Reading the interface between a minibinder and a bacterial cytoplasmic protein

The surface this binder covers is made mostly of loops, bordered by short stretches of helix, with aromatic and aliphatic side chains lying among charged ones. It belongs to a bacterial cytoplasmic protein, and the sequence here may be just one domain of it. The binder is a helical miniprotein of 89 residues.

Target sequence: MWGRKSVEKAHAHCRNNRVALSRSDVCGCFYCLAIYSPSAITEWTDYDDSALCPKCGIDSVLAEDSGYPITKVFLTRMYARWFAIVHRVDGGQS

Starting binder: MSEEIRRRIREIFERLRAAAESGDVSKEDILRDIMNFKLLLRMLGVKPKDELYQRIYRFRRAAENEDYRRLREIFGEELRSLVEEVLAR

Predicted structure:
Amino acid sequence: MWGRKSVEKAHAHCRNNRVALSRSDVCGCFYCLAIYSPSAITEWTDYDDSALCPKCGIDSVLAEDSGYPITKVFLTRMYARWFAIVHRVDGGQS
Amino acid sequence: MSEEIRRRIREIFERLRAAAESGDVSKEDILRDIMNFKLLLRMLGVKPKDELYQRIYRFRRAAENEDYRRLREIFGEELRSLVEEVLAR
């Protein structure tokens, strides 16, 4: 039962997530939608406290310990909410 | 391709600056713009370890703390300089 509020609240958990990742068996990136073990993470940002996705390099990794589901469905909803490139809502349709 | 990305970066910059000046824009909207700014940098070929991301970190921290006075201080000159550097690449 993961609604719009969960997607909005989950966003904060891609930042400063080193501890949560250390306690997780699975994590996923909500930009490229890859799911993998935290052991795959080799690069960090934000003074070594926020993971960079090993597949795409974006700091958009959610750890399972954050309390949100690490599934393709949830990550896809996160992508839509946070990464949809701004498009011309007014200009494209007639 | 890169001209469209640069145009989008300018649009995000203006939204972030206006948000910092007004103080009325939601934290979530500011954080979305910052995340998309970082995505657009990646599309321009900025490497993930580039020092530009450390400069963006300060903007993100101010937004996370809802510190709009600090956002105004940082976004005035530091963000403009960062955006101009990015667009020159």

All structures and changes in binding described here are computed, and none has been checked by experiment. Each trial mutates the best design so far, called the reference. Target residues are always identified as the target's, and all others are the binder's.

At the start, the binder's helix 2 lies across the target's F30, Y31, W82 and F83. A loop then passes the target's W44 and L52, and helix 3 meets the target's R15, D46 and Y47.

Would R60H be expected to raise or lower binding relative to the starting design? Raise it, most likely. In helix 3, R60 presses against the target's R15, bringing positive charges together. Histidine keeps the contact while being mostly uncharged, which probably eases the repulsion. The binder also shifts, and Q54 and Y57 gain hydrogen bonds to the target's T45. R60H is carried forward.

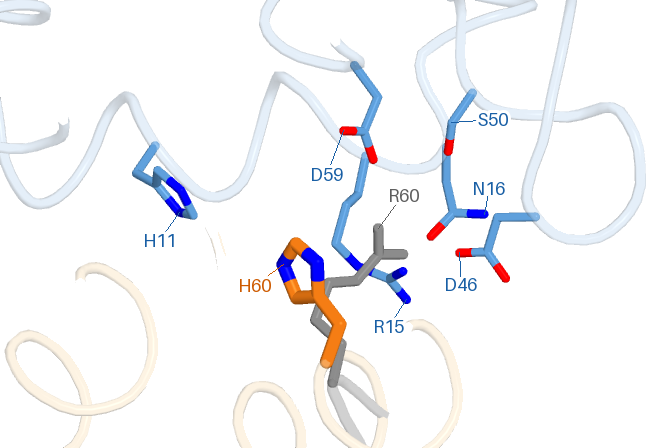
R60H near the target's H11, R15 and D46, with the old side chain gray, the new one orange and target residues blue. In every panel, a dashed line is a polar contact in that particular model; the text counts only contacts that most of the models share.

Would D29E, L39F and R61N together be expected to give weaker binding? Yes, much weaker binding is predicted. E29 keeps the salt bridge to the target's R81, while F39 trades the target's F83 for its I58 and V86. N61 gives up both a salt bridge to the target's D46 and contact with its Y47. Either disruption could be responsible, and the reference stands.

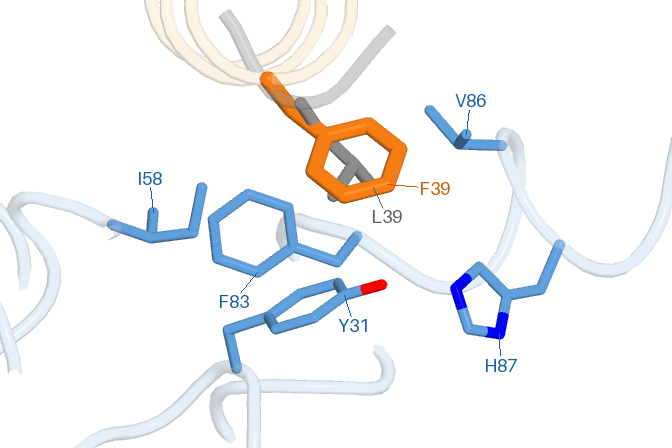
L39F among the target's Y31, I58, F83 and V86.

What is the expected effect of R32L, M35L and R61K? They are expected to diminish binding greatly, and are dropped. L32 still touches the target's W82 and I85, but L35 leaves the target's F30 and F83 for its W82. K61, though still positive, does not maintain the bridge to the target's D46, suggesting that arginine's reach and shape matter alongside its charge.

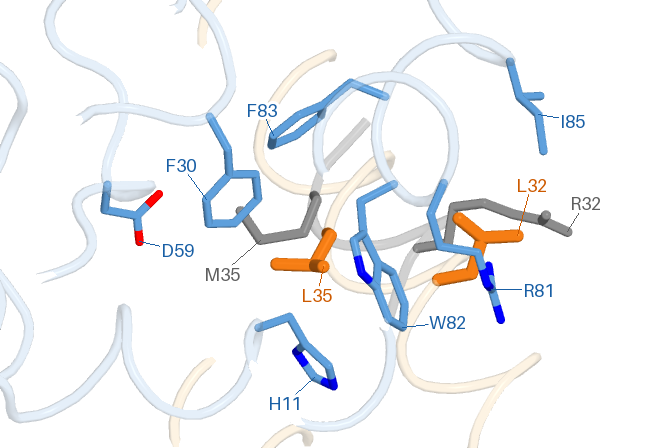
M35L and R32L with the target's H11, F30, W82 and F83.

Does pairing R32A with E77G strengthen, weaken or preserve predicted binding? It preserves it, by this estimate, so the reference is unchanged. Alanine still touches the target's W82, and it sheds both the contact with the target's I85 and the like charge beside its R81. These effects may be small or may cancel. Position 77, in helix 4, has no lasting contact either way.

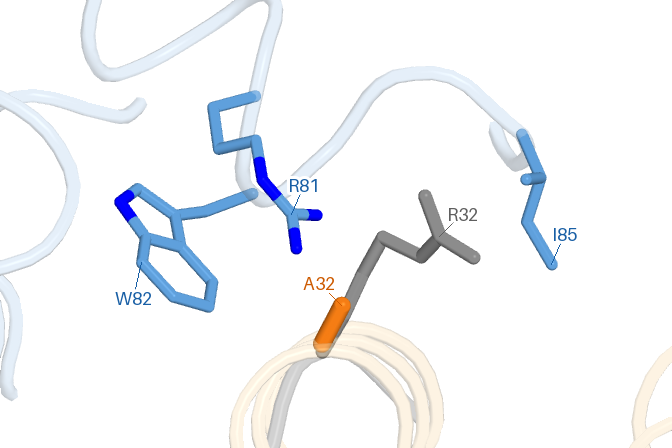
R32A beside the target's R81, W82 and I85.

Is the combination of R32Y, N36Y and R61W deleterious? Yes, severely so in the prediction, and it is set aside. Y32 finds a hydrogen bond to the backbone of the target's I85, but Y36 loses the one asparagine makes to the backbone of the target's W82. W61 lets go of the target's D46 and Y47. The whole binder shifts, perhaps to accommodate the bulky rings.

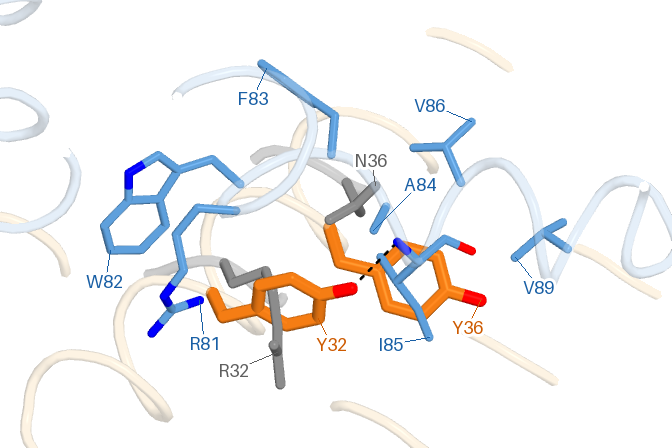
R32Y and N36Y near the target's R81, W82, F83 and I85.

How does a variant with R42H, H60E and G76E compare with the reference? It is predicted to bind more tightly, and becomes the new reference. E60 forms a salt bridge with the target's R15, offering attraction where the starting design has repulsion. H42 keeps a hydrogen bond to the backbone of the target's C56 and rests against its G57 and I58, while E76 stays off the interface. The new charge pair is a plausible cause, though it is not tested alone.

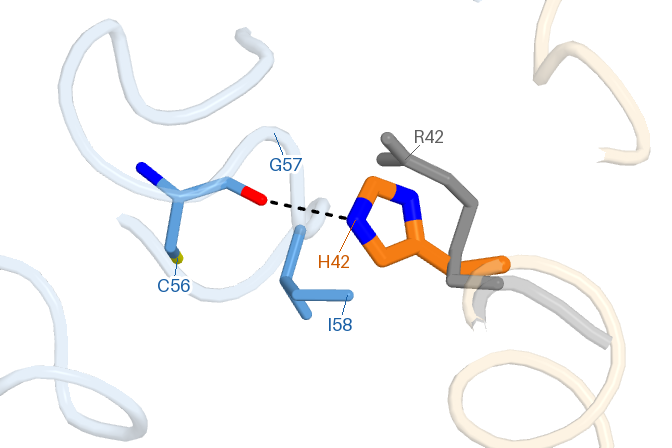
R42H beside the target's C56, G57 and I58.

Is Y57N expected to raise or lower binding? Lower it, most likely, and by a lot. In helix 3, the tyrosine lies against the target's T45 and D46 and hydrogen-bonds to its T45 and D59. Asparagine keeps only the bond to the target's T45, and nearby Q54 loses its contacts too. A small polar group apparently cannot replace the ring, so Y57 stays.

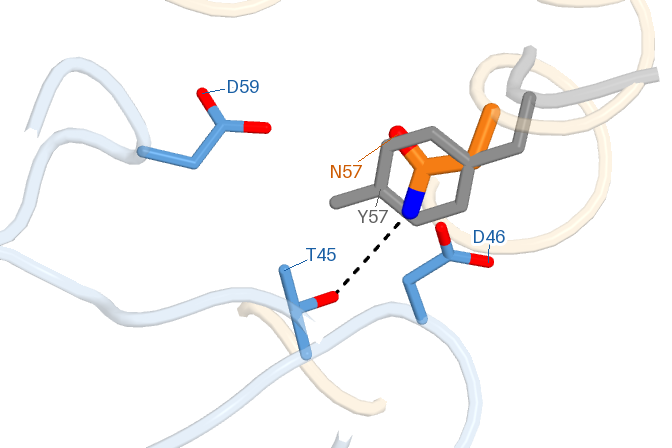
Y57N with the target's T45, D46 and D59.

Would a variant with E28F, L31F and M35K be expected to bind less well? No, comparable binding is predicted, and the reference stays. F28 adds contact with the target's R81, while F31 loses the target's H11. K35 gives up the target's F30 but still lies along its H11 and F83, and gains a salt bridge and a backbone hydrogen bond with its D59. Lysine's flexible chain may partly stand in for methionine.

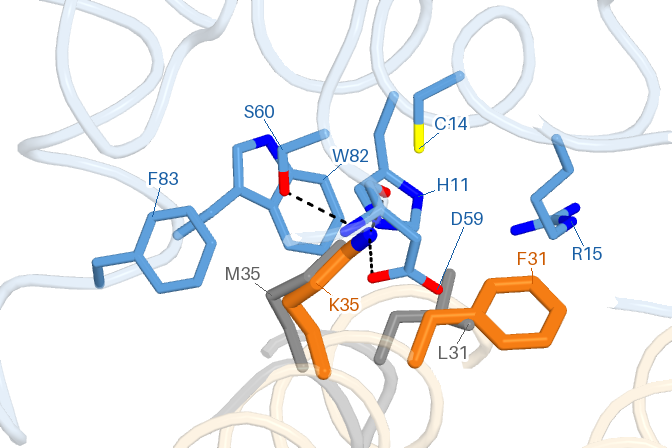
M35K and L31F near the target's H11, D59, W82 and F83.

What should R32A do on its own? It is expected to have essentially no effect, and is not kept. Alanine still touches the target's W82, and with the arginine gone, D29 pairs with the target's R81. Meanwhile L31 loses the target's W82, and Q54 its hydrogen bond to the target's D46. The long side chain at 32 seems dispensable.

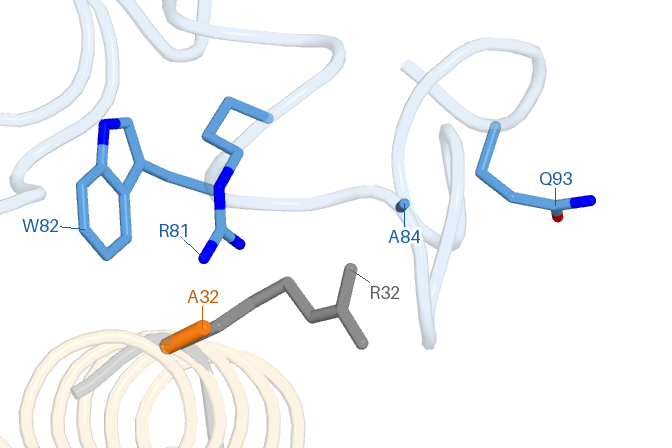
R32A with the target's R81, W82 and A84.

What is the best estimate for L39W with E60D? The pair weakens predicted binding sharply and is discarded. D60 retains the salt bridge to the target's R15. W39 gains a hydrogen bond to the target's Y31 and touches its V86, but loses its I58. Tryptophan may be too bulky here, although a cost from the shorter acid at 60 cannot be excluded.

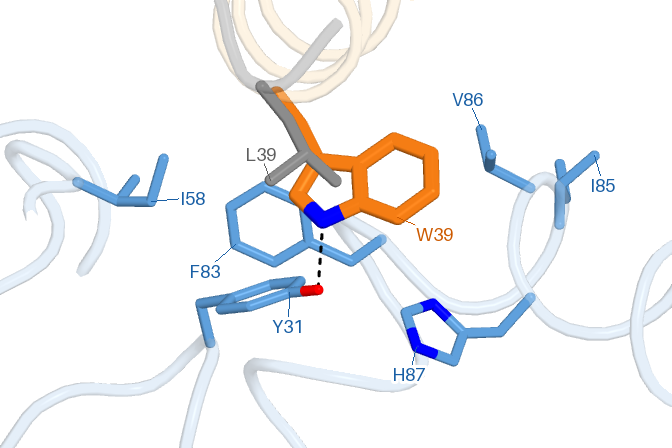
L39W among the target's Y31, I58, F83 and V86.

Are D29Y, L39V and E64I expected to harm binding? Yes, they are predicted to be deleterious, and the reference holds. V39 keeps all of leucine's partners, and position 29 has little contact to lose. The clearest loss is at 64, where isoleucine cannot form glutamate's salt bridge to the target's R15. That may explain the decline, though Q54 and Y57 also lose hydrogen bonds.

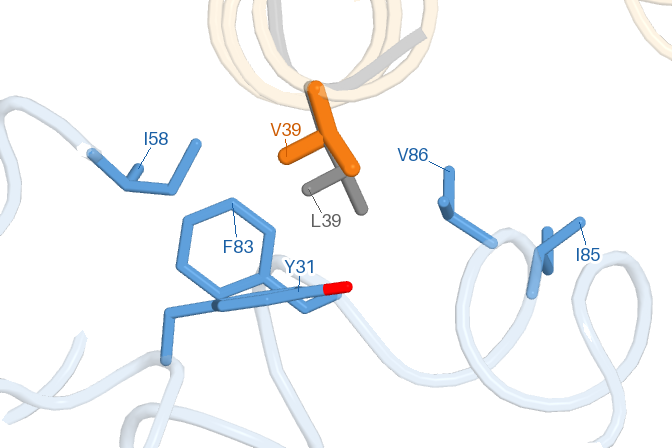
L39V with the target's Y31, I58, F83 and V86.

How does the Q54M variant compare with the reference? It is modelled as binding about equally well, and is not adopted. Methionine cannot make glutamine's hydrogen bond to the target's D46, but it lies against both that residue and the target's Y47. In this setting, the hydrogen bond appears replaceable.

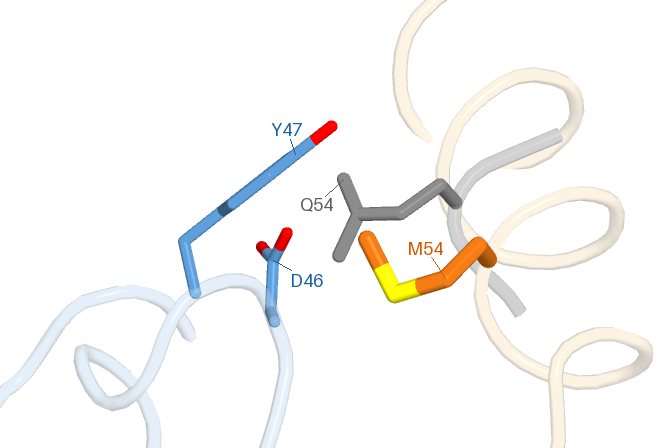
Q54M beside the target's D46 and Y47.

Would R32A with Q54D be expected to raise or lower binding? Neither; it would likely stay about the same, and so does the reference. A32 again touches the target's W82 while D29 pairs with its R81. D54 has no steady contact with the target, which suggests that glutamine's contacts contribute little in this design.

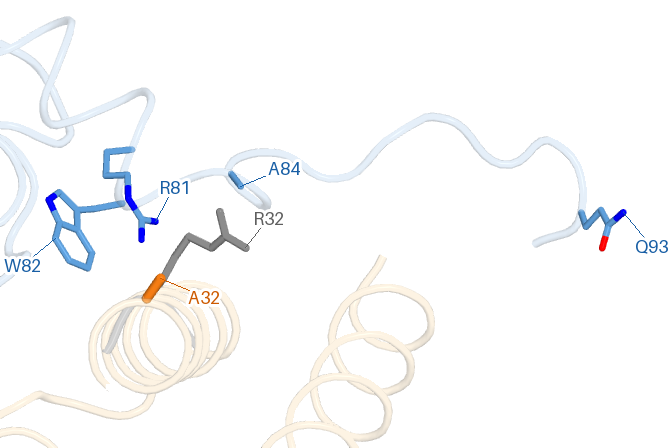
R32A near the target's R81, W82 and A84.

Would poorer binding be expected from R8Q, K49R and Y57S? Yes, weaker binding is predicted, and none is kept. Position 8 only grazes the target before and after, and R49 preserves a salt bridge to the target's D48. S57 hydrogen-bonds to the target's D46 but lacks tyrosine's packing. As with asparagine, the missing ring is the likely cost.

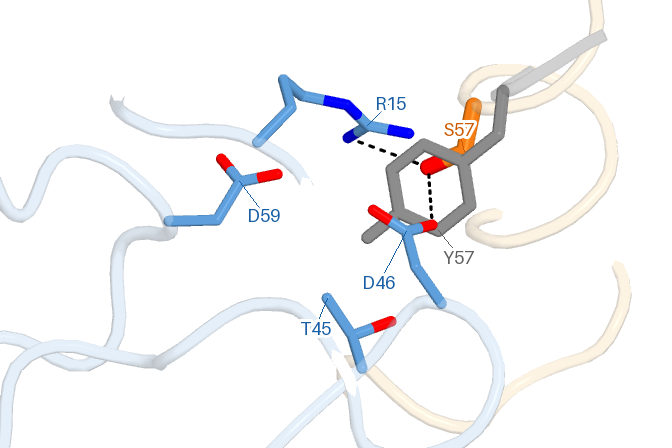
Y57S with the target's R15, T45, D46 and D59.

What effect is expected from P48K with Y57F? They are expected to enhance binding, and both enter the reference. In the loop, K48 keeps proline's backbone hydrogen bond to the target's T45 and contact with its L52. F57 still lies against the target's T45 and D46 without tyrosine's hydrogen bonds, so the ring seems to matter more than the hydroxyl. The contacts do not explain the gain itself, and neither mutation can take sole credit.

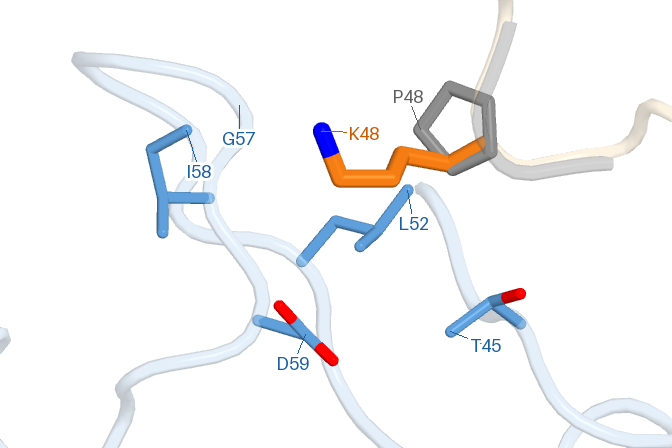
P48K near the target's T45, L52 and I58.

Do E28Y, M35Y and N36M strengthen, weaken or preserve predicted binding? They weaken it greatly, by this estimate, and are dropped. Y28 and Y35 keep their predecessors' packing partners, but L39 loses the target's F83, possibly crowded by the ring at 35. M36 cannot make asparagine's hydrogen bond to the backbone of the target's W82, a bond also lost with N36Y.

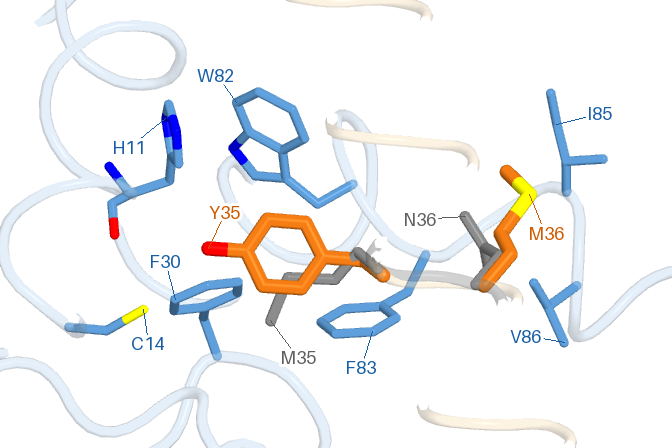
M35Y and N36M with the target's H11, F30, W82 and F83.

Is Q54M deleterious in the current reference? Yes, this time it is predicted to be, so Q54 stays. Glutamine here rests against the target's Y47, whereas methionine only brushes its T45 and D46. The reference has acquired K48 and F57 since the earlier, neutral trial, a reminder that a mutation's effect can depend on its neighbours.

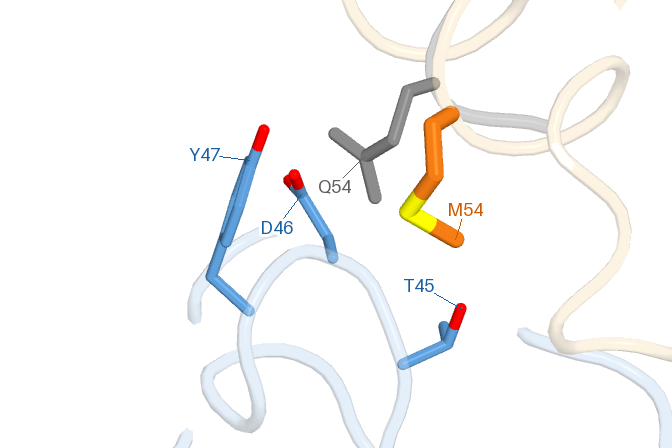
Q54M beside the target's T45, D46 and Y47.

How does a variant with H42Y and E60Y fare against the reference? It is computed to bind far more weakly and is set aside. Y42 touches the target's I58 but loses its G57 and the hydrogen bond to its C56 backbone. Y60 hydrogen-bonds to the target's H11 and R15 but gives up the salt bridge. Each loss could contribute.

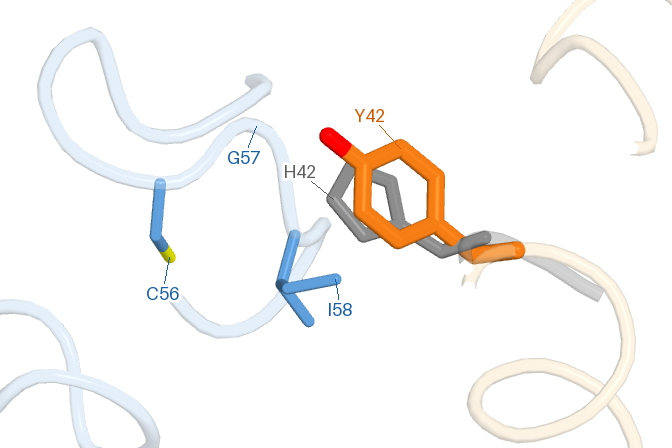
H42Y beside the target's C56, G57 and I58.

Would L31Q, K49N and F57Y be expected to raise or lower binding? Lower it, most likely, and by a wide margin. Q31 keeps contact with the target's H11, and position 49 remains peripheral. The restored Y57 bonds to the target's D59 but leans on its R15 instead of its T45. Elsewhere, K48 loses its hydrogen bond to the target's T45 and R61 its bridge to the target's D46. Since tyrosine serves in earlier references, this wider rearrangement may matter more than the hydroxyl alone. The reference is retained.

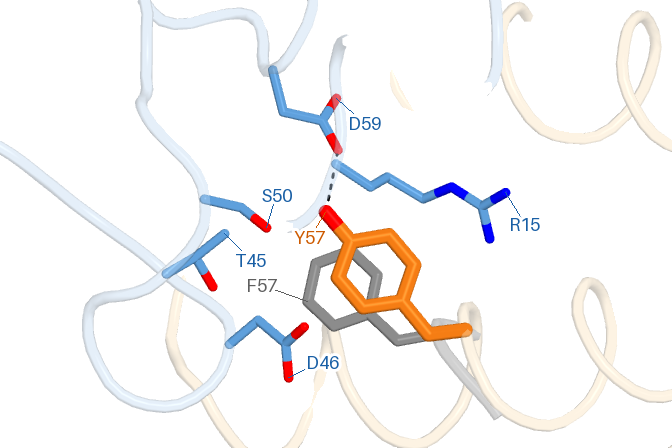
F57Y with the target's R15, T45, D46 and D59.

The best design overall carries R42H, P48K, Y57F, R60E and G76E. It is predicted to bind far better than the start, with a confidently modelled interface.

Final binder: MSEEIRRRIREIFERLRAAAESGDVSKEDILRDIMNFKLLLHMLGVKKKDELYQRIFRFERAAENEDYRRLREIFEEELRSLVEEVLAR

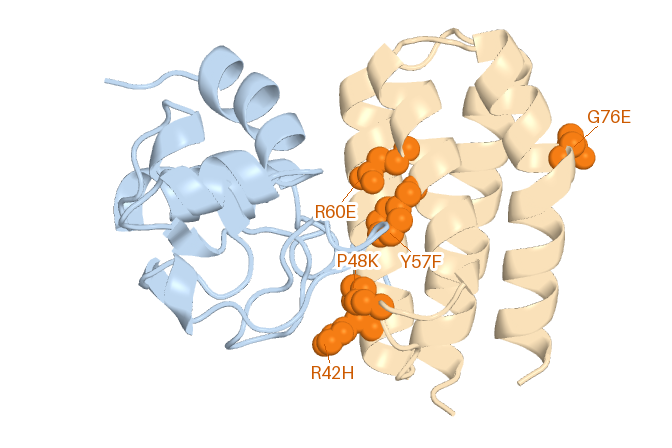
The final complex, with the target pale blue, the binder pale orange and side chains that differ from the start as orange spheres.

On helix 3, the predictions favor charges that complement the target: E60 and E64 facing its R15, and R61 facing its D46. Removing the arginine at 60 helps on its own, while every variant that loses the R61 bridge fares much worse, though always with other changes present. Position 57 favors an aromatic ring against the target's T45 and D46, and small polar replacements are best avoided.

On helix 2, they favor a flexible, unbranched chain at 35 and leucine at 39 against the target's aromatic patch, with N36 and H42 bonding to the backbone of the target's W82 and C56. Large aromatic replacements at these positions appear only in combinations with much weaker predicted binding. In the loop, position 48 holds the target's T45 through its backbone with either proline or lysine. Position 32 tolerates alanine, while the freedom at 54 depends on its neighbours. Overall, the modelled preference is for moderately sized hydrophobic groups on helix 2, intact hydrogen bonds to the target's backbone, and a ring at 57 with well-matched charges nearby.